The starting design is a helical minibinder of 84 residues, directed at Nodulation protein A from Mesorhizobium sp.

Target sequence: MRSAVQWRLCWENDLQLTDHVELSDFFRKIYGRIGSFDAKPFEGGRSWAGARPEVRLIASDAQGIAAHVGILRRFIKVGEVDFLVAELGLYGVRPDLEKLGISFSMRMVHPVLQQLAVPFAFGTVRHAMRSHVERFCREGIAAIVPGVKVRSSRANVHHDLPSTRLEDVIVLVSPIGRSIDEWPPGDVIDRNGSEL

Starting binder sequence: SDDDDELYDDLQAKALRIQIIYSAIVRRGNRDEYKEKNKADFAELKTTYEEIKAALAKSKAQKKNIKRQAKEVDKQIAELEALL

Folding the sequences together gives this model.
């Protein structure tokens, strides 16, 4: 059997302090592998970096938390169009499960997105992850939006840095019950806040 | 890969859908509009969830793997049935 993790849906306002501490430990391990800057937001029991999720999908097994996806419904502005999306972020997969790929987590997200009744899922990923993202897109689940930059606020924990930045990142979108052709034109996406 | 692995993942997806319907009805105001919108979907979802759970329970190992989740989801199903 490939993996016997159990997925659960947790609304953000139902999380207890102990949940935040457990998640912060998980994120420090996951994001700490990228670097100390990426792990810094999760010091002190905090389980989010910038924007706080609305809902979390959490996989667990006998060893503890195995994977996480955060979801936040928010308005973004693409060119001149301001509309509702579900931003996905705070991805994490425990190292022993990394070989299962991004689809391990993302196949659990889709049924939740359908119930949230949003036109698109939206996310940003580092350019270093392009080959993984391109493989994922070839499976037909999502598409890269080329030629765009994202305006975001910085996370509160980095308050000594400029408050707003224009990011050069990979923008990944997934239409929910519609065509990707309905994604609005524009070369700047305003996140209207911090990254998830 | 293993047919049981795909069936297990499908059970997980169904459980998540039940959990979000439960939230919409039980914790978000229990409004008649949400009840009507979700009634048919819940009925179909309950049926498929229970069929998959029964199929997986033929394996002693799989029955053990789903035990904790099934206990919680079955409580949510029962509460939804009383409200819908």
């Amino acid at each position: 059997m490939r993996s016997a993790v159990q997925w659960r849906l947790c609304w953000e306002n139902d999380l207890q302090l102990t949940d935040h501490v457990e998640l912060s430990d998980f994120f420090r391990k996951i994001y700490g592998r990228i670097g100390s800057f990426d792990a810094k937001p999760f010091e002190g029991g905090r389980s989010w970096a910038g924007a706080r999720p609305e809902v979390r999908l959490i996989a667990s097994d006998a060893q503890g938390i195995a994977a996480h996806v955060g979801i936040l419904r928010r308005f973004i502005k693409v060119g001149e169009v301001d509309f509702l999306v579900a931003e996905l972020g705070l991805y994490g997969v425990r190292p022993d499960l990394e070989k299962l790929g991004i689809s391990f987590s993302m196949r659990m997200v889709h049924p939740v997105l359908q119930q949230l009744a949003v036109p698109f899922a939206f996310g940003t990923v580092r350019h270093a992850m392009r080959s993984h993202v391109e493989r994922f897109c070839r499976e037909g689940i999502a598409a890269i939006v080329p030629g765009v930059k994202v305006r975001s606020s910085r996370a509160n924990v980095h308050h000594d840095l400029p408050s707003t930045r224009l990011e050069d990142v990979i923008v990944l979108v997934s239409p929910i019950g519609r065509s990707i052709d309905e994604w609005p034109p524009g070369d700047v996406i305003d996140r209207n806040g911090s990254e998830l | 890969s293993d047919d049981d692995d795909e069936l297990y993942d499908d059970l997980q997806a169904k459980a998540l859908r039940i959990q979000i319907i439960y939230s919409a009805i039980v914790r978000r105001g229990n409004r008649d509009e949400y009840k009507e919108k979700n009634k048919a979907d819940f009925a179909e979802l309950k049926t498929t969830y229970e069929e998959i759970k029964a199929a997986l329970a033929k394996s002693k190992a799989q029955k053990k793997n789903i035990k904790r989740q099934a206990k919680e989801v079955d409580k949510q199903i029962a509460e939804l049935e009383a409200l819908l």

All structures here are computer models, and the effects on binding are predicted by scoring them, not measured.

The binder's first helix lies across the target's N-terminal segment and a neighbouring helix. At one end, binder Glu6 and Asp9 pair with target Arg107, and binder Tyr8 rests on target Ala4 and Val5. In the middle, binder Gln12 and Leu16 meet target Trp7 and Met108, while binder Ile20 touches target Leu9 and Gln115. Farther along, binder Ser23 and Arg27 reach target Trp11. The binder's third helix contributes Asn65 and Gln69, which hydrogen-bond to the target's N-terminal strand. Each mutant is compared with its parent, the best design up to that point.

## Mutant 1: Tyr8Leu/Gln19Tyr/Arg28Leu

In the parent, binder Tyr8 and Gln19 hydrogen-bond to the backbone of target Val5 and Leu9, respectively, and binder Arg28 sits near the like charge of target Arg73. Replacing all three gives a mutant that scores far below the parent, which is kept.

The complex cannot be modelled reliably, so there are no new contacts to inspect. Losing the backbone hydrogen bonds may outweigh any relief of charge repulsion.

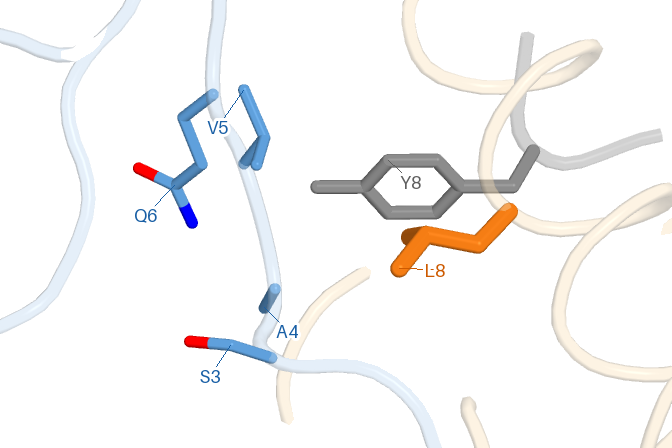
Tyr8Leu beside target Ser3, Ala4, Val5 and Gln6, with the old side chain gray, the new one orange and target residues blue. The close-ups each come from a single predicted structure, whose polar contacts are dashed; some don't hold up in repeat predictions, and the text doesn't count them.

## Mutant 2: Arg27His

Binder Arg27 lies against target Trp11, hydrogen-bonds to Asn13 and forms a salt bridge with Asp14. Predicted affinity decreases with histidine in its place, and arginine stays.

His27 keeps only the contact with target Trp11. Shorter and mostly uncharged, it is probably a poor partner for the polar residues beyond that ring.

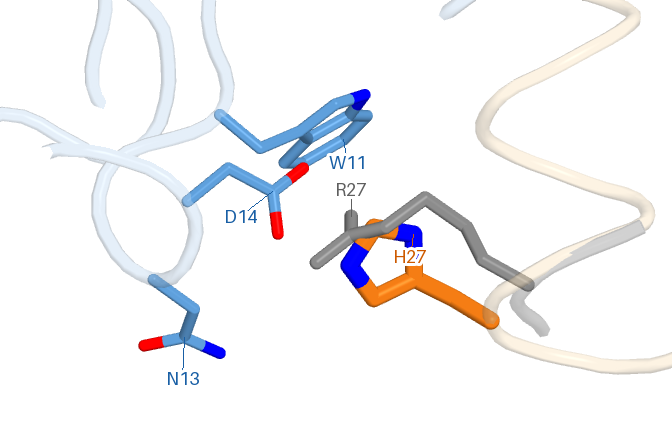
Arg27His with target Trp11, Asn13 and Asp14.

## Mutant 3: Arg17Lys/Ile20Met

On the first helix, binder Arg17 touches target Pro111, and binder Ile20 touches target Leu9 and Gln115. This mutant scores above the parent and takes its place.

Lys17 retains target Pro111, adds Gln115 and hydrogen-bonds to Gln114. Met20 keeps isoleucine's partners and extends to target Trp11, Val112 and Leu116. A flexible, unbranched side chain seems to fit this largely hydrophobic patch better, although the gain cannot be assigned to either replacement alone.

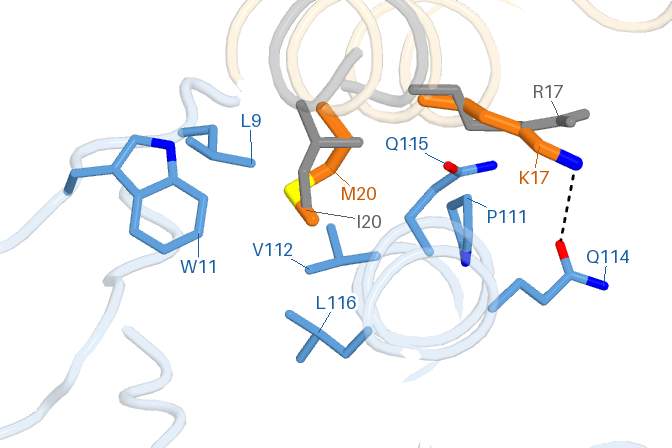
Arg17Lys/Ile20Met with target Leu9, Trp11, Pro111, Val112, Gln114, Gln115 and Leu116.

## Mutant 4: Ile21Ser

Binder Ile21 only grazes target Gln115 in the new parent. With serine there, predicted affinity is about unchanged, and the replacement is not retained.

Ser21 hydrogen-bonds to the same glutamine. At the edge of an interface, such a bond may gain little over the bonds both groups could make with water.

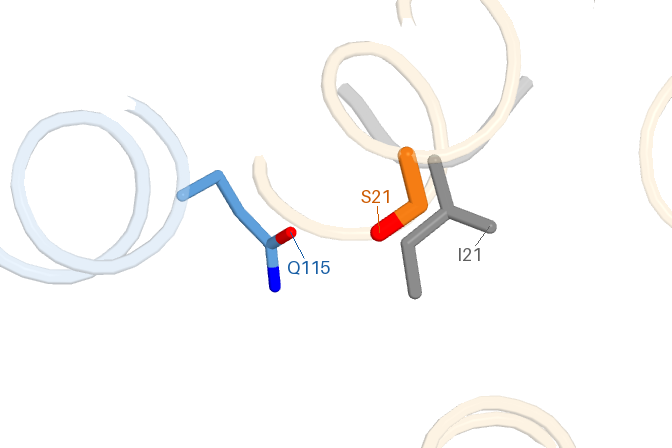
Ile21Ser next to target Gln115.

## Mutant 5: Ala13Ile/Lys17Arg/Asp74Glu

Binder Ala13 lightly touches target Met108 and Pro111, while binder Lys17 engages target Pro111, Gln114 and Gln115. Asp74, on the binder's third helix, has no lasting target contact. The mutant scores about level with the parent, which remains.

Ile13 packs against target Arg107, Met108 and Pro111, but Arg17 makes only faint contacts and Glu74 stays off the interface. A gain at position 13 could be offsetting a loss at 17, or neither may matter much.

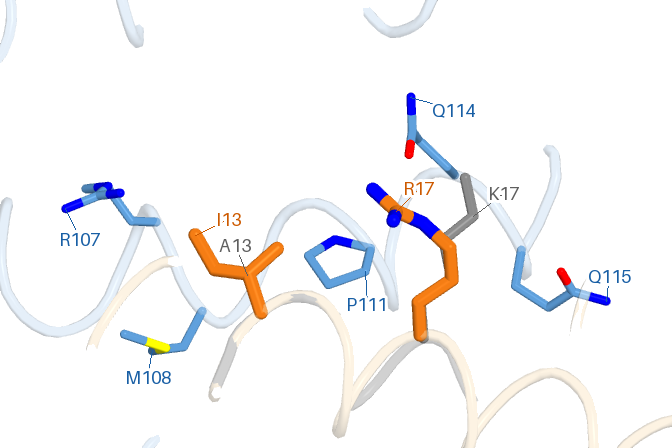
Ala13Ile/Lys17Arg with target Arg107, Met108, Pro111, Gln114 and Gln115.

## Mutant 6: Lys64Pro

Lys64 sits at the start of the binder's third helix, without a persistent partner on the target. Proline leaves predicted affinity essentially where it was and is not carried forward.

Pro64 likewise makes no stable contact. Proline usually disrupts a helix but is often tolerated in the first turn, which may explain the result.

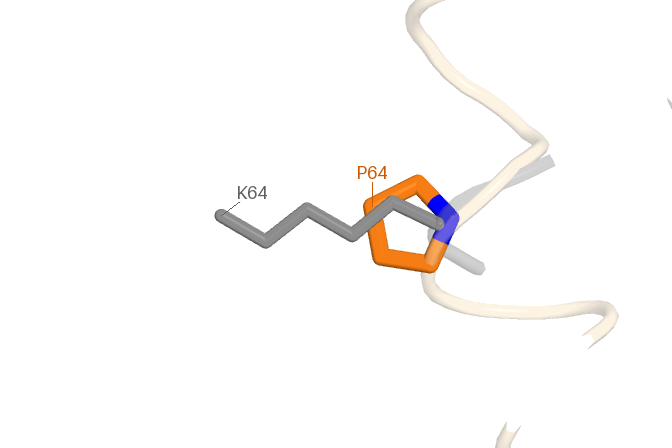
Lys64Pro, with no target residue near enough to draw.

## Mutant 7: Tyr8Ile/Lys17Asn

Binder Tyr8 covers target Ala4 and Val5 and bonds to the Val5 backbone, while binder Lys17 spans target Pro111, Gln114 and Gln115. The pair of replacements scores below the parent and is dropped.

The binder shifts on the target. Ile8 touches only target Ser3, and Asn17 keeps target Pro111 while bonding to Gln115. Isoleucine cannot supply tyrosine's side-chain hydrogen bond, a plausible cost, though the shorter residue at 17 may also contribute.

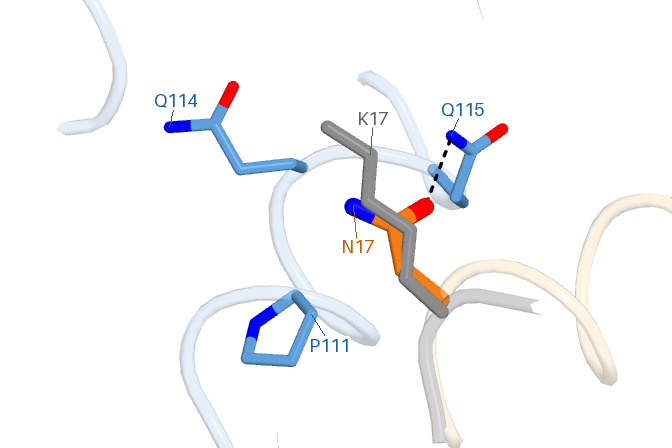
Lys17Asn with target Pro111, Gln114 and Gln115.

## Mutant 8: Lys67Ala

Binder Lys67, on the third helix, has no regular contact with the target. Trimming it to alanine gives about the same score, so the parent stands.

Ala67 also stays clear of the target. Some contacts rearrange elsewhere, but this side chain appears to matter little to the interface.

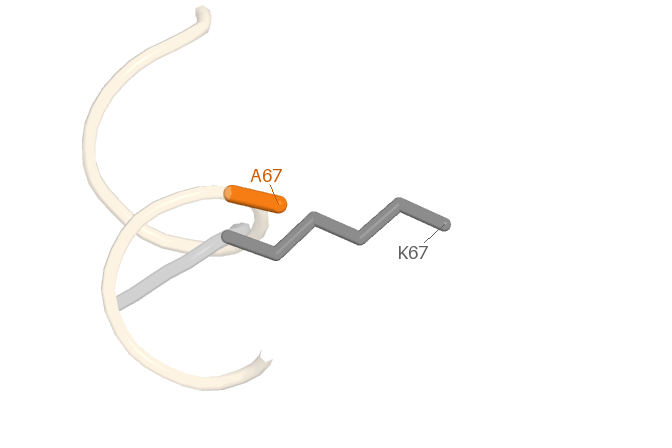
Lys67Ala, with no target residue within drawing range.

## Mutant 9: Tyr8Asp/Ala13Ile/Leu16Ile

Binder Tyr8 holds target Ala4 and Val5, and binder Ala13 brushes target Met108 and Pro111. Binder Leu16 nestles among target Trp7, Arg8, Leu9 and Met108. Predicted affinity decreases, and none of the replacements is kept.

Asp8 finds no stable partner, Ile13 touches target Pro111, and Ile16 meets target Leu57 and Met108 but leaves the N-terminal strand. Poorer contact with the target's N-terminal segment at both 8 and 16 is a likely cause.

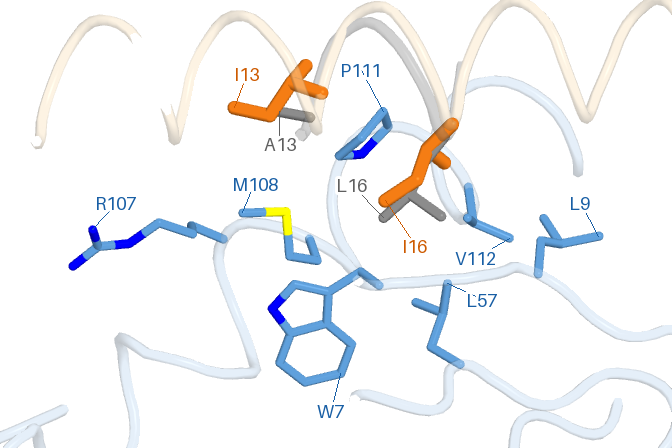
Ala13Ile/Leu16Ile with target Trp7, Leu9, Leu57, Arg107, Met108, Pro111 and Val112.

## Mutant 10: Lys17Tyr/Met20Asn

Binder Lys17 lies along the target helix at Pro111, Gln114 and Gln115, and binder Met20 fills the patch around target Leu9, Trp11, Val112 and Leu116. This mutant scores far below the parent and is set aside.

No dependable binding geometry emerges. Short, polar asparagine would be expected to suit the hydrophobic patch poorly, and a bulky tyrosine at 17 could add to the problem.

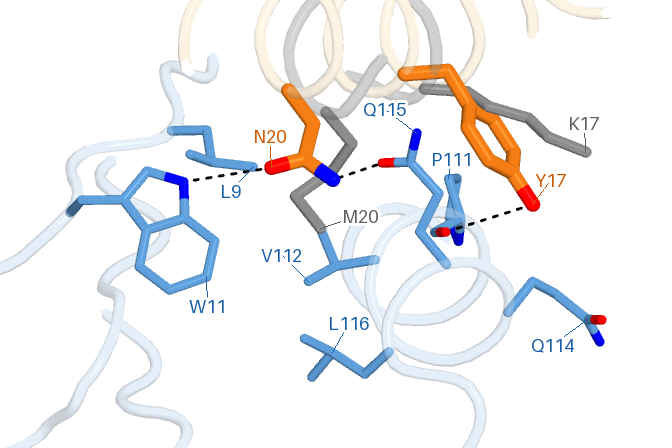
Lys17Tyr/Met20Asn with target Leu9, Trp11, Pro111, Val112, Gln114, Gln115 and Leu116.

## Mutant 11: Asp5Gln/Tyr8Ser/Ile66Tyr

Binder Asp5 forms a salt bridge with target Arg2, binder Tyr8 sits on target Ala4 and Val5, and binder Ile66 just reaches target Gln6. Together the replacements decrease predicted affinity, leaving the parent in place.

Gln5 bonds to the backbone of target Arg2 and Ser3 but lacks the charge for a salt bridge. Ser8 loses steady contact, and Tyr66 remains marginal. Removing the aromatic ring at 8, the charge at 5, or both could account for the decline.

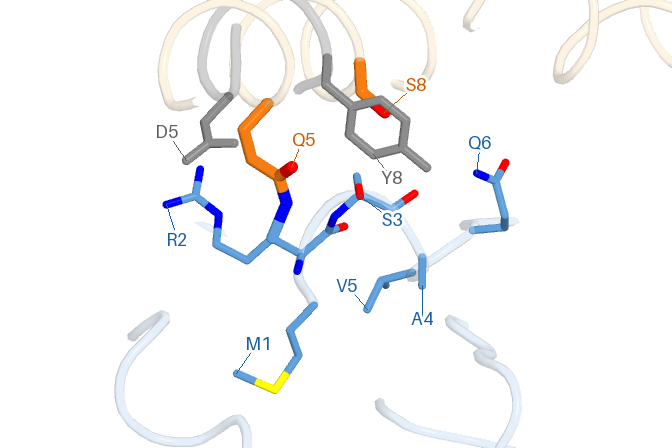
Asp5Gln/Tyr8Ser beside target residues Met1 through Gln6.

## Mutant 12: Tyr8Asp/Ile66Leu/Gln69Leu

Binder Tyr8 and Gln69 hydrogen-bond to the backbone of target Val5 and Trp7, respectively, while binder Ile66 skims target Gln6. Predicted affinity decreases sharply, and the parent is retained.

Asp8 forms a salt bridge with target Arg2, but binder Asp9 loses its own bridge to that residue. Leu66 is out of regular contact, and Leu69 scarcely reaches target Gln6. The rearranged charge pairs apparently cannot make up for the lost packing and backbone bonds.

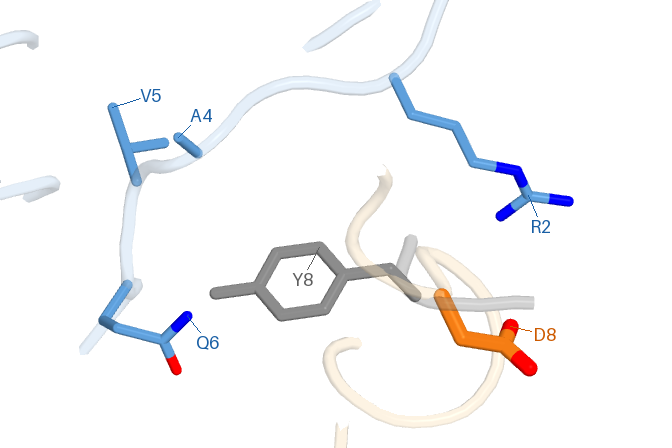
Tyr8Asp with target Arg2, Ala4, Val5 and Gln6.

## Mutant 13: Arg68Lys

Binder Arg68 reaches from the third helix to hydrogen-bond with target Gln6. The lysine mutant scores above the parent and is carried forward.

Lys68 keeps the positive charge but only brushes target Gln6. Elsewhere, binder Ile21 settles against target Gln115, and binder Tyr8 loses target Ala4. These contacts do not explain the improvement.

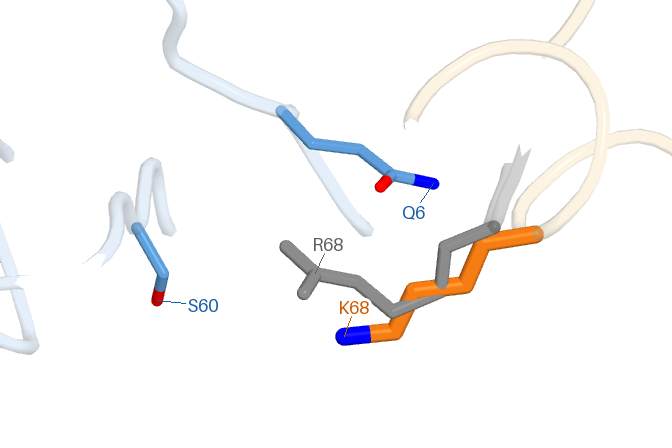
Arg68Lys with target Gln6 and Ser60.

## Mutant 14: Ala24Leu/Asp32Pro/Lys63Phe

Ala24 is on the binder's first helix, Asp32 on its second and Lys63 in a loop, and none consistently touches the target. Predicted affinity increases greatly, making this mutant the parent.

Leu24 now packs against target Trp11 and Gln115, whereas Pro32 and Phe63 remain off the interface. Binder Tyr8 gains contacts with target Arg2 and Ser3, and binder Arg28 no longer sits close to target Arg73. Extending the hydrophobic surface one turn beyond binder Met20 is a plausible explanation, but Leu24 is not tested alone.

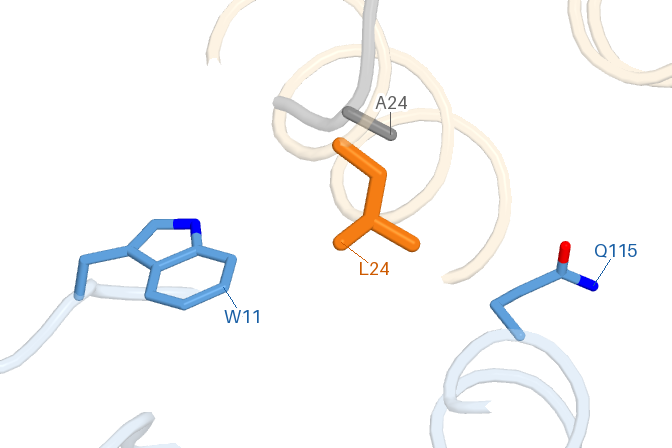
Ala24Leu with target Trp11 and Gln115.

## Mutant 15: Tyr8Asp/Ala13Ile/Leu16Ile

The replacements of mutant 9 recur in a different parent. Here binder Tyr8 engages target Arg2, Ser3 and Val5, binder Ala13 grazes the target helix, and binder Leu16 contacts target Trp7, Arg8, Leu9 and Met108. The mutant scores far below the parent and is discarded.

Asp8 keeps only target Ser3. Ile13 packs against target Arg107, Met108 and Pro111, while Ile16 holds the strand but trades target Met108 for Leu57 and Pro111. Binder Glu6 also loses its salt bridge to target Arg107. The larger penalty may reflect tyrosine's broader role in this parent.

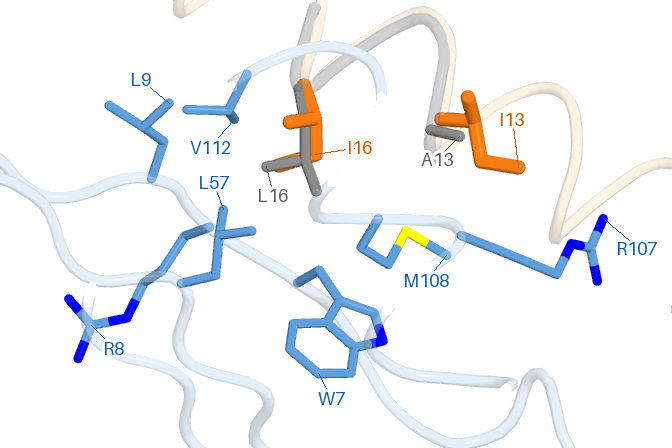
Ala13Ile/Leu16Ile with target Trp7, Arg8, Leu9, Leu57, Arg107, Met108 and Val112.

## The resulting design

Mutant 14 is the best overall and scores far above the start. It carries Arg17Lys/Ile20Met/Ala24Leu/Asp32Pro/Lys63Phe/Arg68Lys.

Final binder sequence: SDDDDELYDDLQAKALKIQMIYSLIVRRGNRPEYKEKNKADFAELKTTYEEIKAALAKSKAQFKNIKKQAKEVDKQIAELEALL

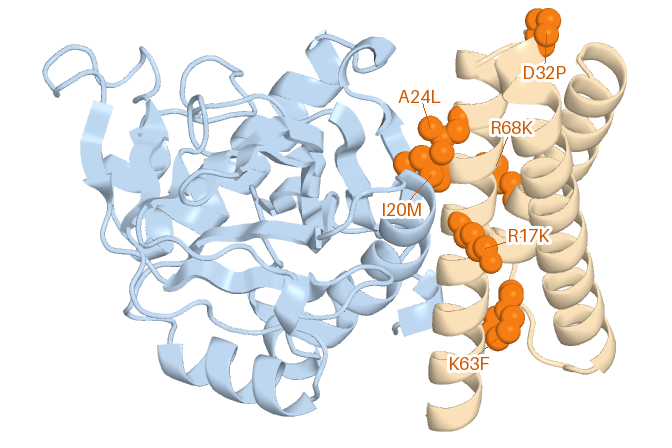
The whole final complex, with the target pale blue, the binder pale orange and side chains that differ from the start shown as orange spheres.

The predictions favor a binder helix that combines hydrophobic packing with hydrogen bonds to the target's N-terminal backbone. Binder Tyr8 provides both. Every mutant replacing it scores lower, although each also carries other replacements. Binder Gln12 adds backbone bonds, and the acidic binder residues Glu6, Asp9 and Asp10 complement the target's basic Arg2 and Arg107.

Along the same binder face, the favored side chains are leucine at 16, methionine at 20 and leucine at 24, together covering target Trp7, Leu9, Trp11, Met108, Val112 and Leu116. Lysine fits binder position 17, though its advantage over arginine is not established. Single replacements favor arginine over histidine at 27 and lysine over arginine at 68, while those tried at 21, 64 and 67 make little difference.

With the caution that the evidence comes from combined replacements, the predictions argue against small, aliphatic or acidic residues at binder position 8, isoleucine at 16 and a short polar residue at 20. They also argue against trading the backbone-bonding glutamines at 19 and 69 for more hydrophobic side chains.